Side-chain edits to a minibinder for a DUF4829 domain-containing protein

The starting design is a 69-residue minibinder that sets its strands and an adjoining loop against a DUF4829 domain-containing protein from Micrococcales. All structures and changes in binding described here are computed, not measured.

Target sequence: MLIIGLLAGCASRPSASITLPAAGADPRTVLSVYLQALKAGDCKTASRLATSTFSFGSGELCGHVKVWSYTEPGQPALPGNGEAIFSTNLSITGADASMNNGKNTWFYVLKQQADGQWRLVGGGSGP

Starting binder sequence: MKHYYFVLETLEGVKSKEEREKIVEELKEEAKKYAKPGYEFADVAYLANEDPDSDDYNVLFRFEKDENN

Folding the sequences together gives this model.
């Protein structure tokens, strides 16, 4: 009788459960998956949904704060240049002096890329 | 790399497109006065109102700062 197989099943896979959006997913769907990744602390998945210019200074929070919850994004604002801008409320901890722990309003900018896919390109705070 | 700052304004009781556009231009000029240092007005976008009978009109002002490191 051998129980060694039970030990092999203990490997941790913190990010494997998040499904990337289907090709052609609308920007709300892309943002929803990004927010799932953000809440999970799965910054590899989060970065796959964004451009390389989406960084901490431009609205990326993954890896910088702990996000406990988020509101699902509503209808976007459409500035008319292939962008969609969503608001959400994030509940966070681990904030530096520039942010407060607790509820924060956050905006995300998504833009349709040349390949037709929507990616996060920016974000930031509001009042 | 671009940094964004947002201002969301809700206009209540505005009955005409012309009045709405005038108020939006006034609010844009006011928001520019209080923009964070180094940020410039980028654009305005309108949120679709989910209640078509609402007199409310939601306007999102975006400010940007282009930082080159």
């Amino acid at each position: 009788m051998l129980i060694i197989g039970l030990l092999a099943g203990c490997a941790s896979r913190p990010s494997a459960s998040i499904t990337l959006p289907a090709a052609g997913a609308d920007p709300r769907t892309v943002l929803s998956v990004y927010l799932q990744a953000l809440k999970a602390g799965d910054c590899k998945t989060a970065s796959r949904l964004a451009t390389s210019t989406f960084s901490f200074g431009s609205g990326e929070l993954c890896g910088h704060v702990k996000v406990w919850s988020y509101t699902e994004p509503g209808q976007p604002a459409l500035p008319g240049n292939g962008e969609a801008i969503f608001s959400t409320n994030l509940s966070i901890t681990g904030a530096d002096a520039s942010m407060n722990n607790g509820k924060n309003t956050w905006f995300y900018v998504l833009k349709q890329q040349a390949d037709g896919q929507w990616r996060l390109v920016g974000g930031g705070s509001g009042p | 790399m671009k940094h964004y700052y947002f201002v969301l304004e809700t206009l209540e009781g505005v009955k005409s497109k012309e009045e709405r556009e005038k108020i939006v231009e006034e609010l844009k000029e006011e928001a520019k006065k209080y923009a964070k240092p180094g940020y410039e007005f980028a654009d305005v976008a309108y949120l679709a109102n989910e209640d078509p009978d609402s007199d409310d009109y939601n306007v999102l002002f975006r400010f940007e700062k282009d930082e080159n490191n």

On the binder's first strand, Met1 and His3 meet the target's Gly57–Ser58 loop, while Tyr4 and Phe6 lie against target strands. Binder Ala45, Leu47 and Glu50 follow the target loop from Gln75 to Pro79. On the third strand, Leu60 touches target Ala77, Ile85 and Phe107, and Arg62 pairs with target Glu83. Every edit is made to the binder, on the best design so far.

Leu47Trp enlarges a loop residue that touches target Pro76 and Ala77. The variant is predicted to bind about as well as the starting design and is not kept. Tryptophan keeps Ala77 and trades Pro76 for Gln75, apparently an even exchange.

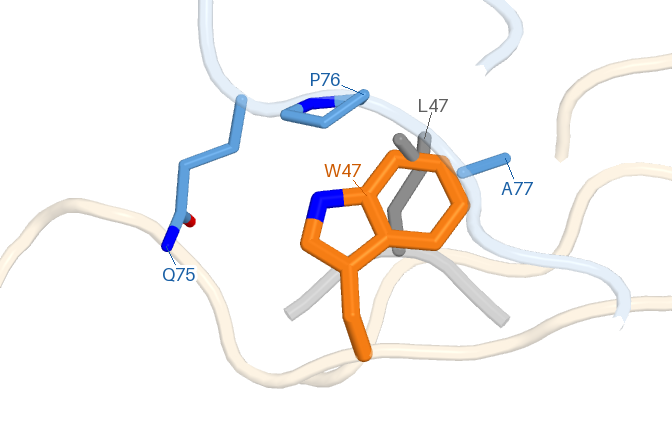
Leu47Trp beside target Gln75, Pro76 and Ala77, with the old side chain gray, the new one orange and target residues blue. Throughout, dashed lines are the polar contacts of just the one model drawn; the text counts only contacts that most of the models share.

Phe6His replaces a ring that rests on target Ile85, Phe107, Val109 and Gly124, at a position whose backbone hydrogen-bonds to Ser125. The edit greatly reduces predicted binding. No reliable bound arrangement emerges, perhaps because the smaller, polar ring suits this hydrophobic patch poorly.

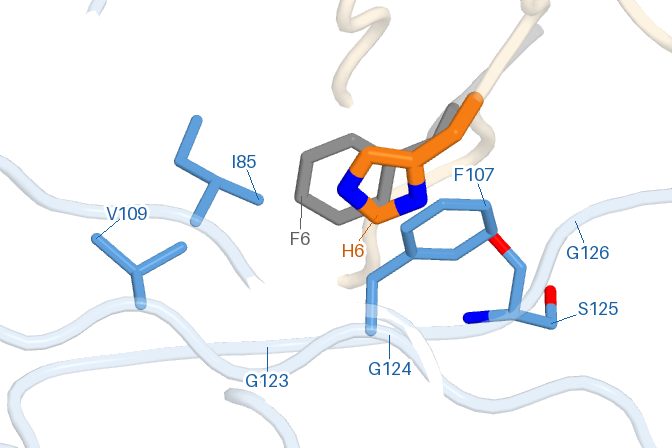
Phe6His with target Ile85, Phe107, Val109 and Gly123 through Gly126.

Arg62Leu alters the residue that forms a salt bridge with target Glu83 and leans on Ile85. The change is computed to be strongly destabilizing for binding. The binder's placement becomes uncertain, plausibly because leucine cannot pair with the glutamate.

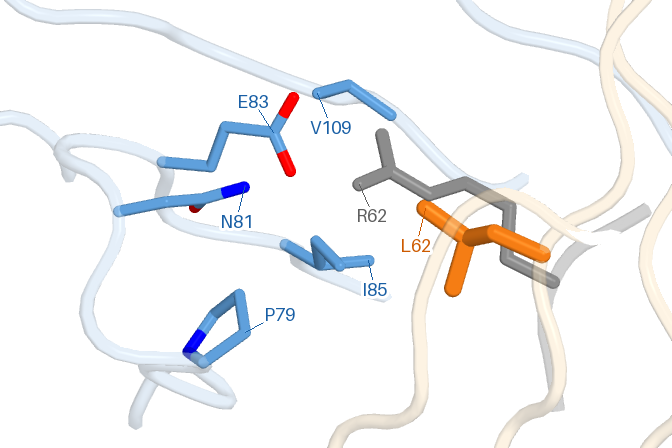
Arg62Leu near target Pro79, Glu83 and Ile85.

Arg62Lys puts a different positive side chain at the same contact with Glu83 and Ile85. It loosens predicted binding sharply, again without a dependable model of the complex. Charge alone seems insufficient, and arginine's reach and flat, hydrogen-bonding guanidinium group may be needed.

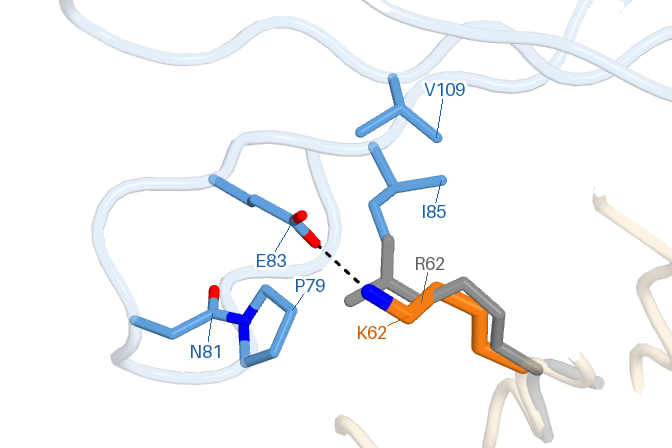
Arg62Lys near target Pro79, Glu83 and Ile85.

Lys2Arg changes a first-strand residue that only grazes target Ser58. In the model, the variant behaves as an equivalent binder, and lysine stays. Arginine is just as peripheral, and a new contact between binder Ala48 and target Gln75 brings no evident benefit.

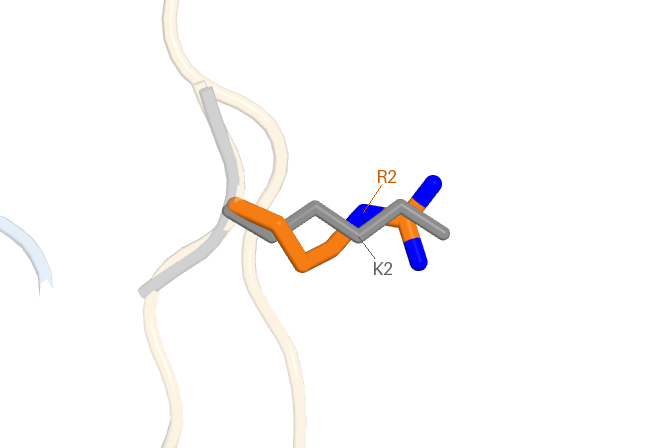
Lys2Arg, with no target residue near enough to draw.

Arg62Trp places a large aromatic group where arginine meets target Glu83 and Ile85. Its predicted effect is to reduce binding, and the binder cannot be placed with confidence. The loss is milder than with leucine or lysine, but bulk does not appear to replace the arginine salt bridge.

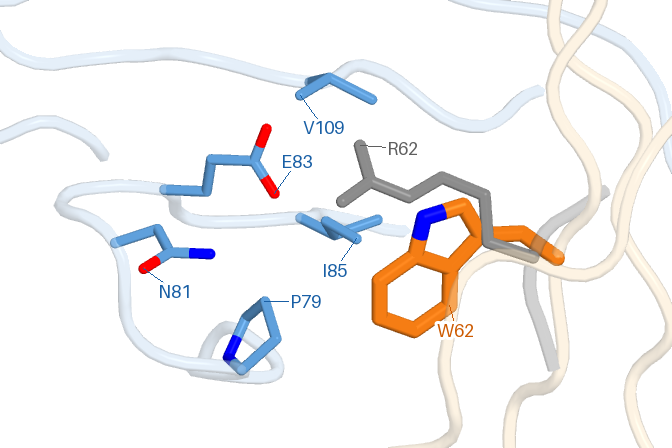
Arg62Trp near target Pro79, Glu83 and Ile85.

Tyr4Trp enlarges a first-strand ring lying on target Val109, Gly122 and Gly123. The edit is predicted to stabilize binding, and the variant becomes the best design so far. Tryptophan contacts Val109, Val121 and Gly122, so its broader ring probably covers more nonpolar surface. Elsewhere, binder Tyr5 gains contact with target Ser125, while Leu47 loses Pro76 and Glu50 loses Gln75.

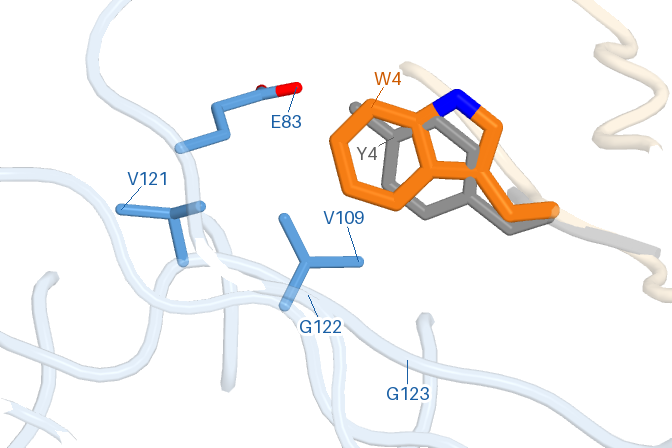
Tyr4Trp against target Val109, Val121, Gly122 and Gly123.

Phe6Tyr adds a hydroxyl to the ring that now touches target Ile85, Phe107, Val109, Gly123 and Gly124. Introduced into the Trp4 design, it greatly weakens predicted binding and leaves the docking uncertain. The site may lack either room or a hydrogen-bond partner for the hydroxyl.

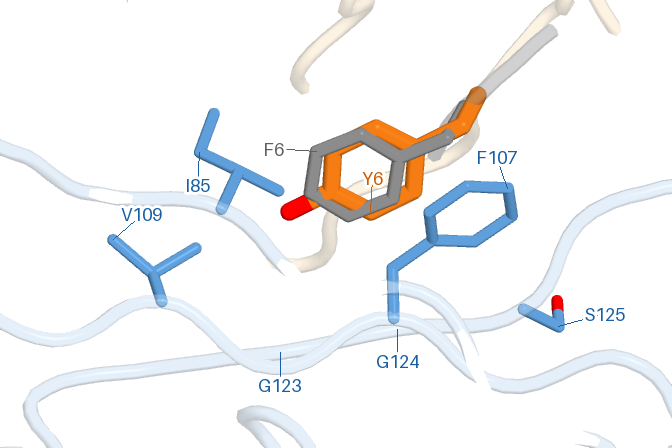
Phe6Tyr with target Ile85, Phe107, Val109 and Gly123 through Ser125.

Phe6Lys swaps that same ring, seated on the Ile85 and Phe107 patch, for a flexible, charged chain. The variant is modelled as a severely compromised binder. It finds no trustworthy position, consistent with the cost of burying a charge among nonpolar groups.

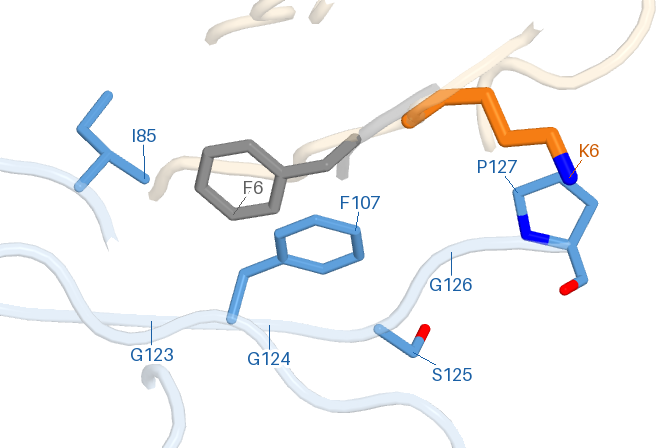
Phe6Lys laid onto the earlier design's pose, near target Ile85, Phe107 and Gly123 through Pro127.

Phe6Leu offers the same target patch a smaller, branched hydrophobic side chain. Predicted binding falls steeply. Leucine retains Ile85, Phe107, Gly124 and the backbone hydrogen bond to Ser125, but loses Val109 and Gly123. Together, the substitutions suggest that the site needs both the flat shape and the nonpolar character of phenylalanine.

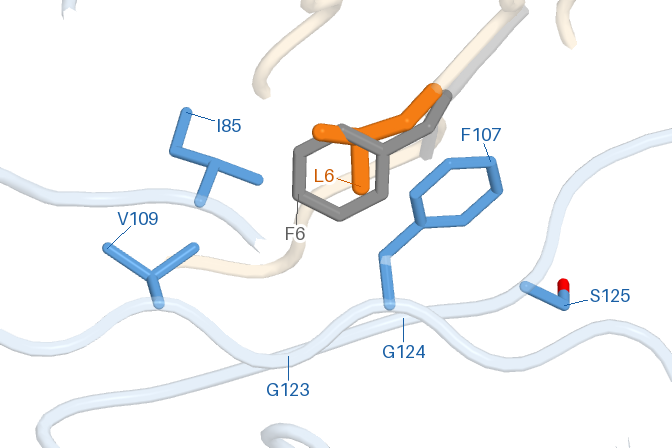
Phe6Leu with target Ile85, Phe107, Val109 and Gly123 through Ser125.

Asn68Ser shortens a residue near the binder's C-terminus that has no steady contact with the target. The computed effect on binding is neutral, and the edit is dropped. Serine makes no lasting contact either, although binder Glu50 now touches and hydrogen-bonds to target Gln75.

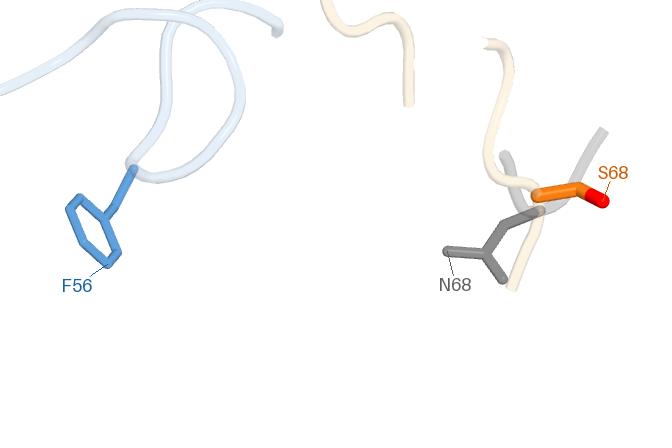
Asn68Ser with target Phe56.

Ala48Leu enlarges a loop residue that touches target Pro76 and Leu78 and shares a backbone hydrogen bond with Pro76. The edit tightens predicted binding and is carried forward with Trp4. Leucine keeps the hydrogen bond and rests against Gln75, probably adding buried surface along this loop. Binder Glu50 also hydrogen-bonds to Gln75, but that bond appeared with the neutral Asn68Ser edit and is unlikely to explain the gain alone.

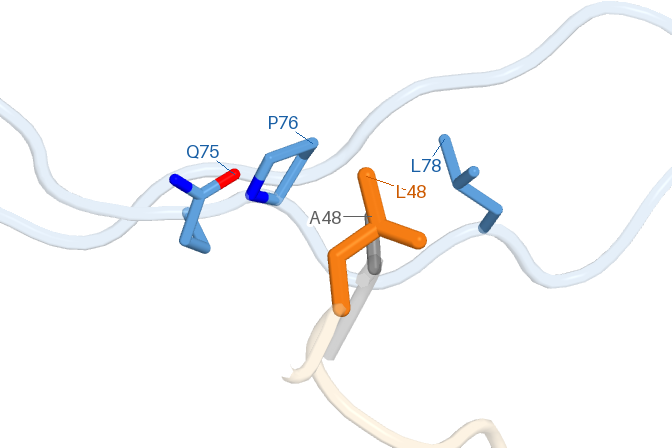
Ala48Leu beside target Gln75, Pro76 and Leu78.

Lys2Arg is tried again, now alongside Trp4 and Leu48, at the position that brushes target Ser58. The variant is expected to match the best design so far and is not adopted. Arginine still makes only glancing contact, and binder Met1 picks up target Gly57 to no clear effect.

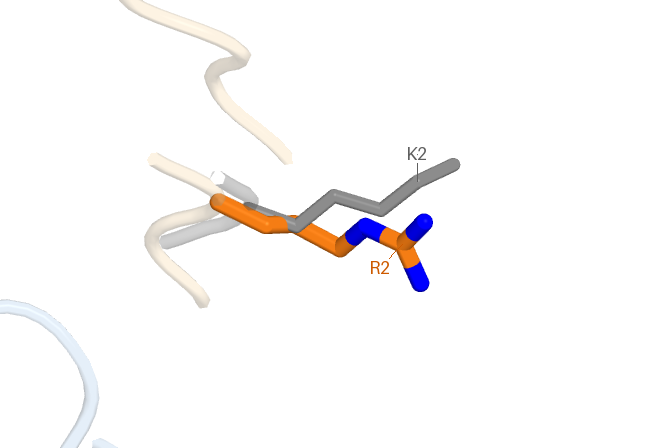
Lys2Arg in the Trp4 and Leu48 design, with no target residue within drawing range.

Leu47Met puts a more flexible chain on the loop position touching target Pro76 and Ala77. It does essentially nothing to predicted binding, so leucine remains. Methionine meets the same residues, and, with the tryptophan result, this suggests a site tolerant of varied hydrophobic shapes.

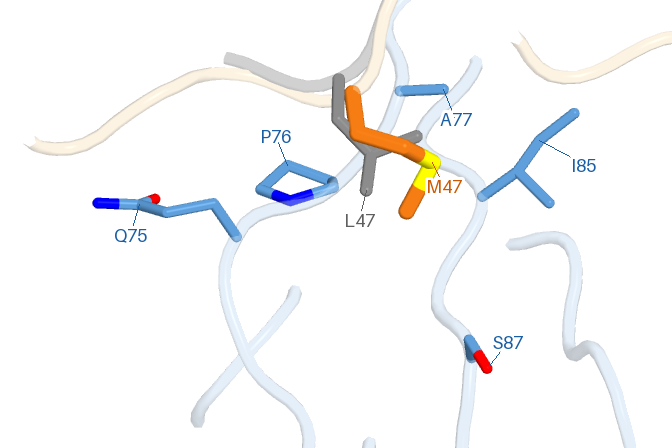
Leu47Met near target Gln75, Pro76, Ala77 and Ile85.

Tyr34Glu introduces a negative charge in the binder's helix, where tyrosine has no steady target contact. The prediction is that it stabilizes binding, and the variant becomes the best design so far. Glutamate makes no steady contact either, while binder Trp4 loses a contact with target Gly123 and Tyr5 loses Ser125 and Gly126. These contacts do not explain the improvement.

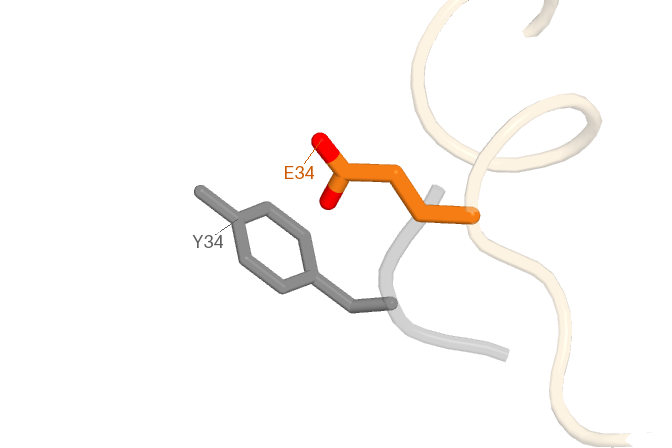
Tyr34Glu, with no target residue close enough to show.

Trp4Tyr restores the original residue where tryptophan covers target Val109, Val121 and Gly122. In the design carrying Glu34 and Leu48, this loosens predicted binding, so tryptophan stays. Tyrosine gives up Val121 for Gly123, and binder Tyr5 regains Gly126. The reversal supports the inference that reaching Val121 is valuable.

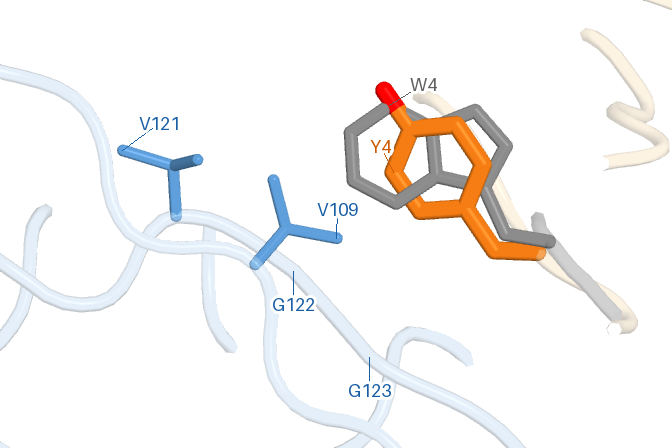
Trp4Tyr against target Val109, Val121, Gly122 and Gly123.

His3Trp replaces a first-strand residue that lies against target Gly57 and hydrogen-bonds to its backbone. The variant is predicted to be a much poorer binder. Tryptophan loses the bond and only skims Gly57, and new contacts from binder Tyr5 to target Gly126 and Pro127 do not compensate. Histidine's compact, polar ring likely fits this loop better.

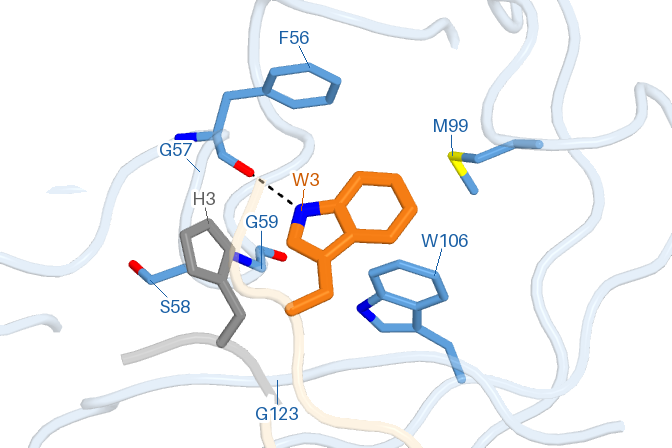
His3Trp near target Phe56 through Gly59, Met99 and Trp106.

Phe6Gln puts an uncharged amide in place of the ring on target Ile85, Phe107, Val109, Gly123 and Gly124. The edit cuts predicted binding drastically. No convincing complex is modelled, in keeping with the apparent need for a flat, nonpolar side chain here.

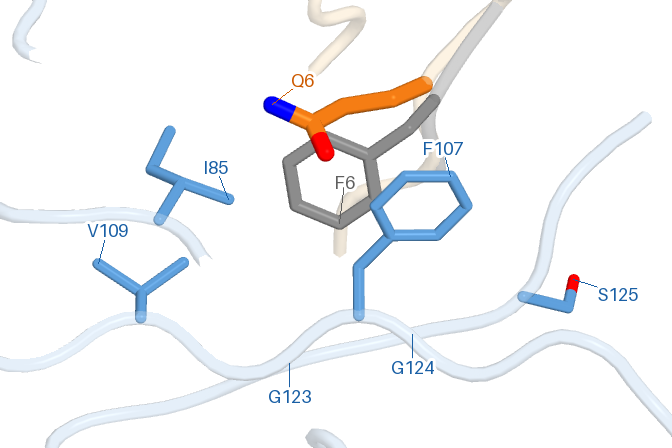
Phe6Gln laid onto the earlier design's pose, near target Ile85, Phe107, Val109 and Gly123 through Ser125.

The best design overall carries Tyr4Trp, Tyr34Glu and Ala48Leu. It is predicted to bind far better than the starting design, with a confidently modelled interface. In that model, binder Leu48 touches target Gln75, Pro76 and Leu78, and binder Lys36 meets target Pro127.

Final binder sequence: MKHWYFVLETLEGVKSKEEREKIVEELKEEAKKEAKPGYEFADVAYLLNEDPDSDDYNVLFRFEKDENN

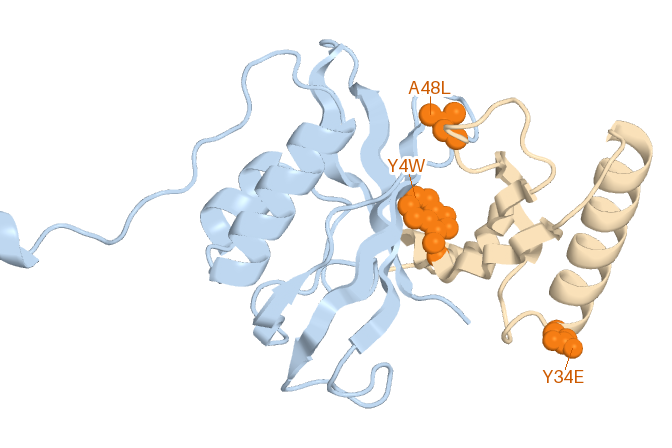
The whole final complex, with the target pale blue, the binder pale orange and side chains that differ from the start shown as orange spheres.

For this target, the predictions favor phenylalanine at binder position 6, over target Ile85, Phe107 and Val109 and with its backbone bonded to Ser125, and arginine at 62, paired with Glu83. They also favor a small hydrogen-bonding ring, histidine, at 3 beside Gly57, a broad tryptophan at 4 reaching Val121, and leucine at 48 along the Gln75–Leu78 loop. Glutamate is preferred to tyrosine at 34 for reasons that remain unclear, and positions 2, 47 and 68 tolerate the substitutions tried. The changes they disfavor are polar, charged or smaller side chains at 6, tryptophan at 3, and replacement of Arg62, even by lysine.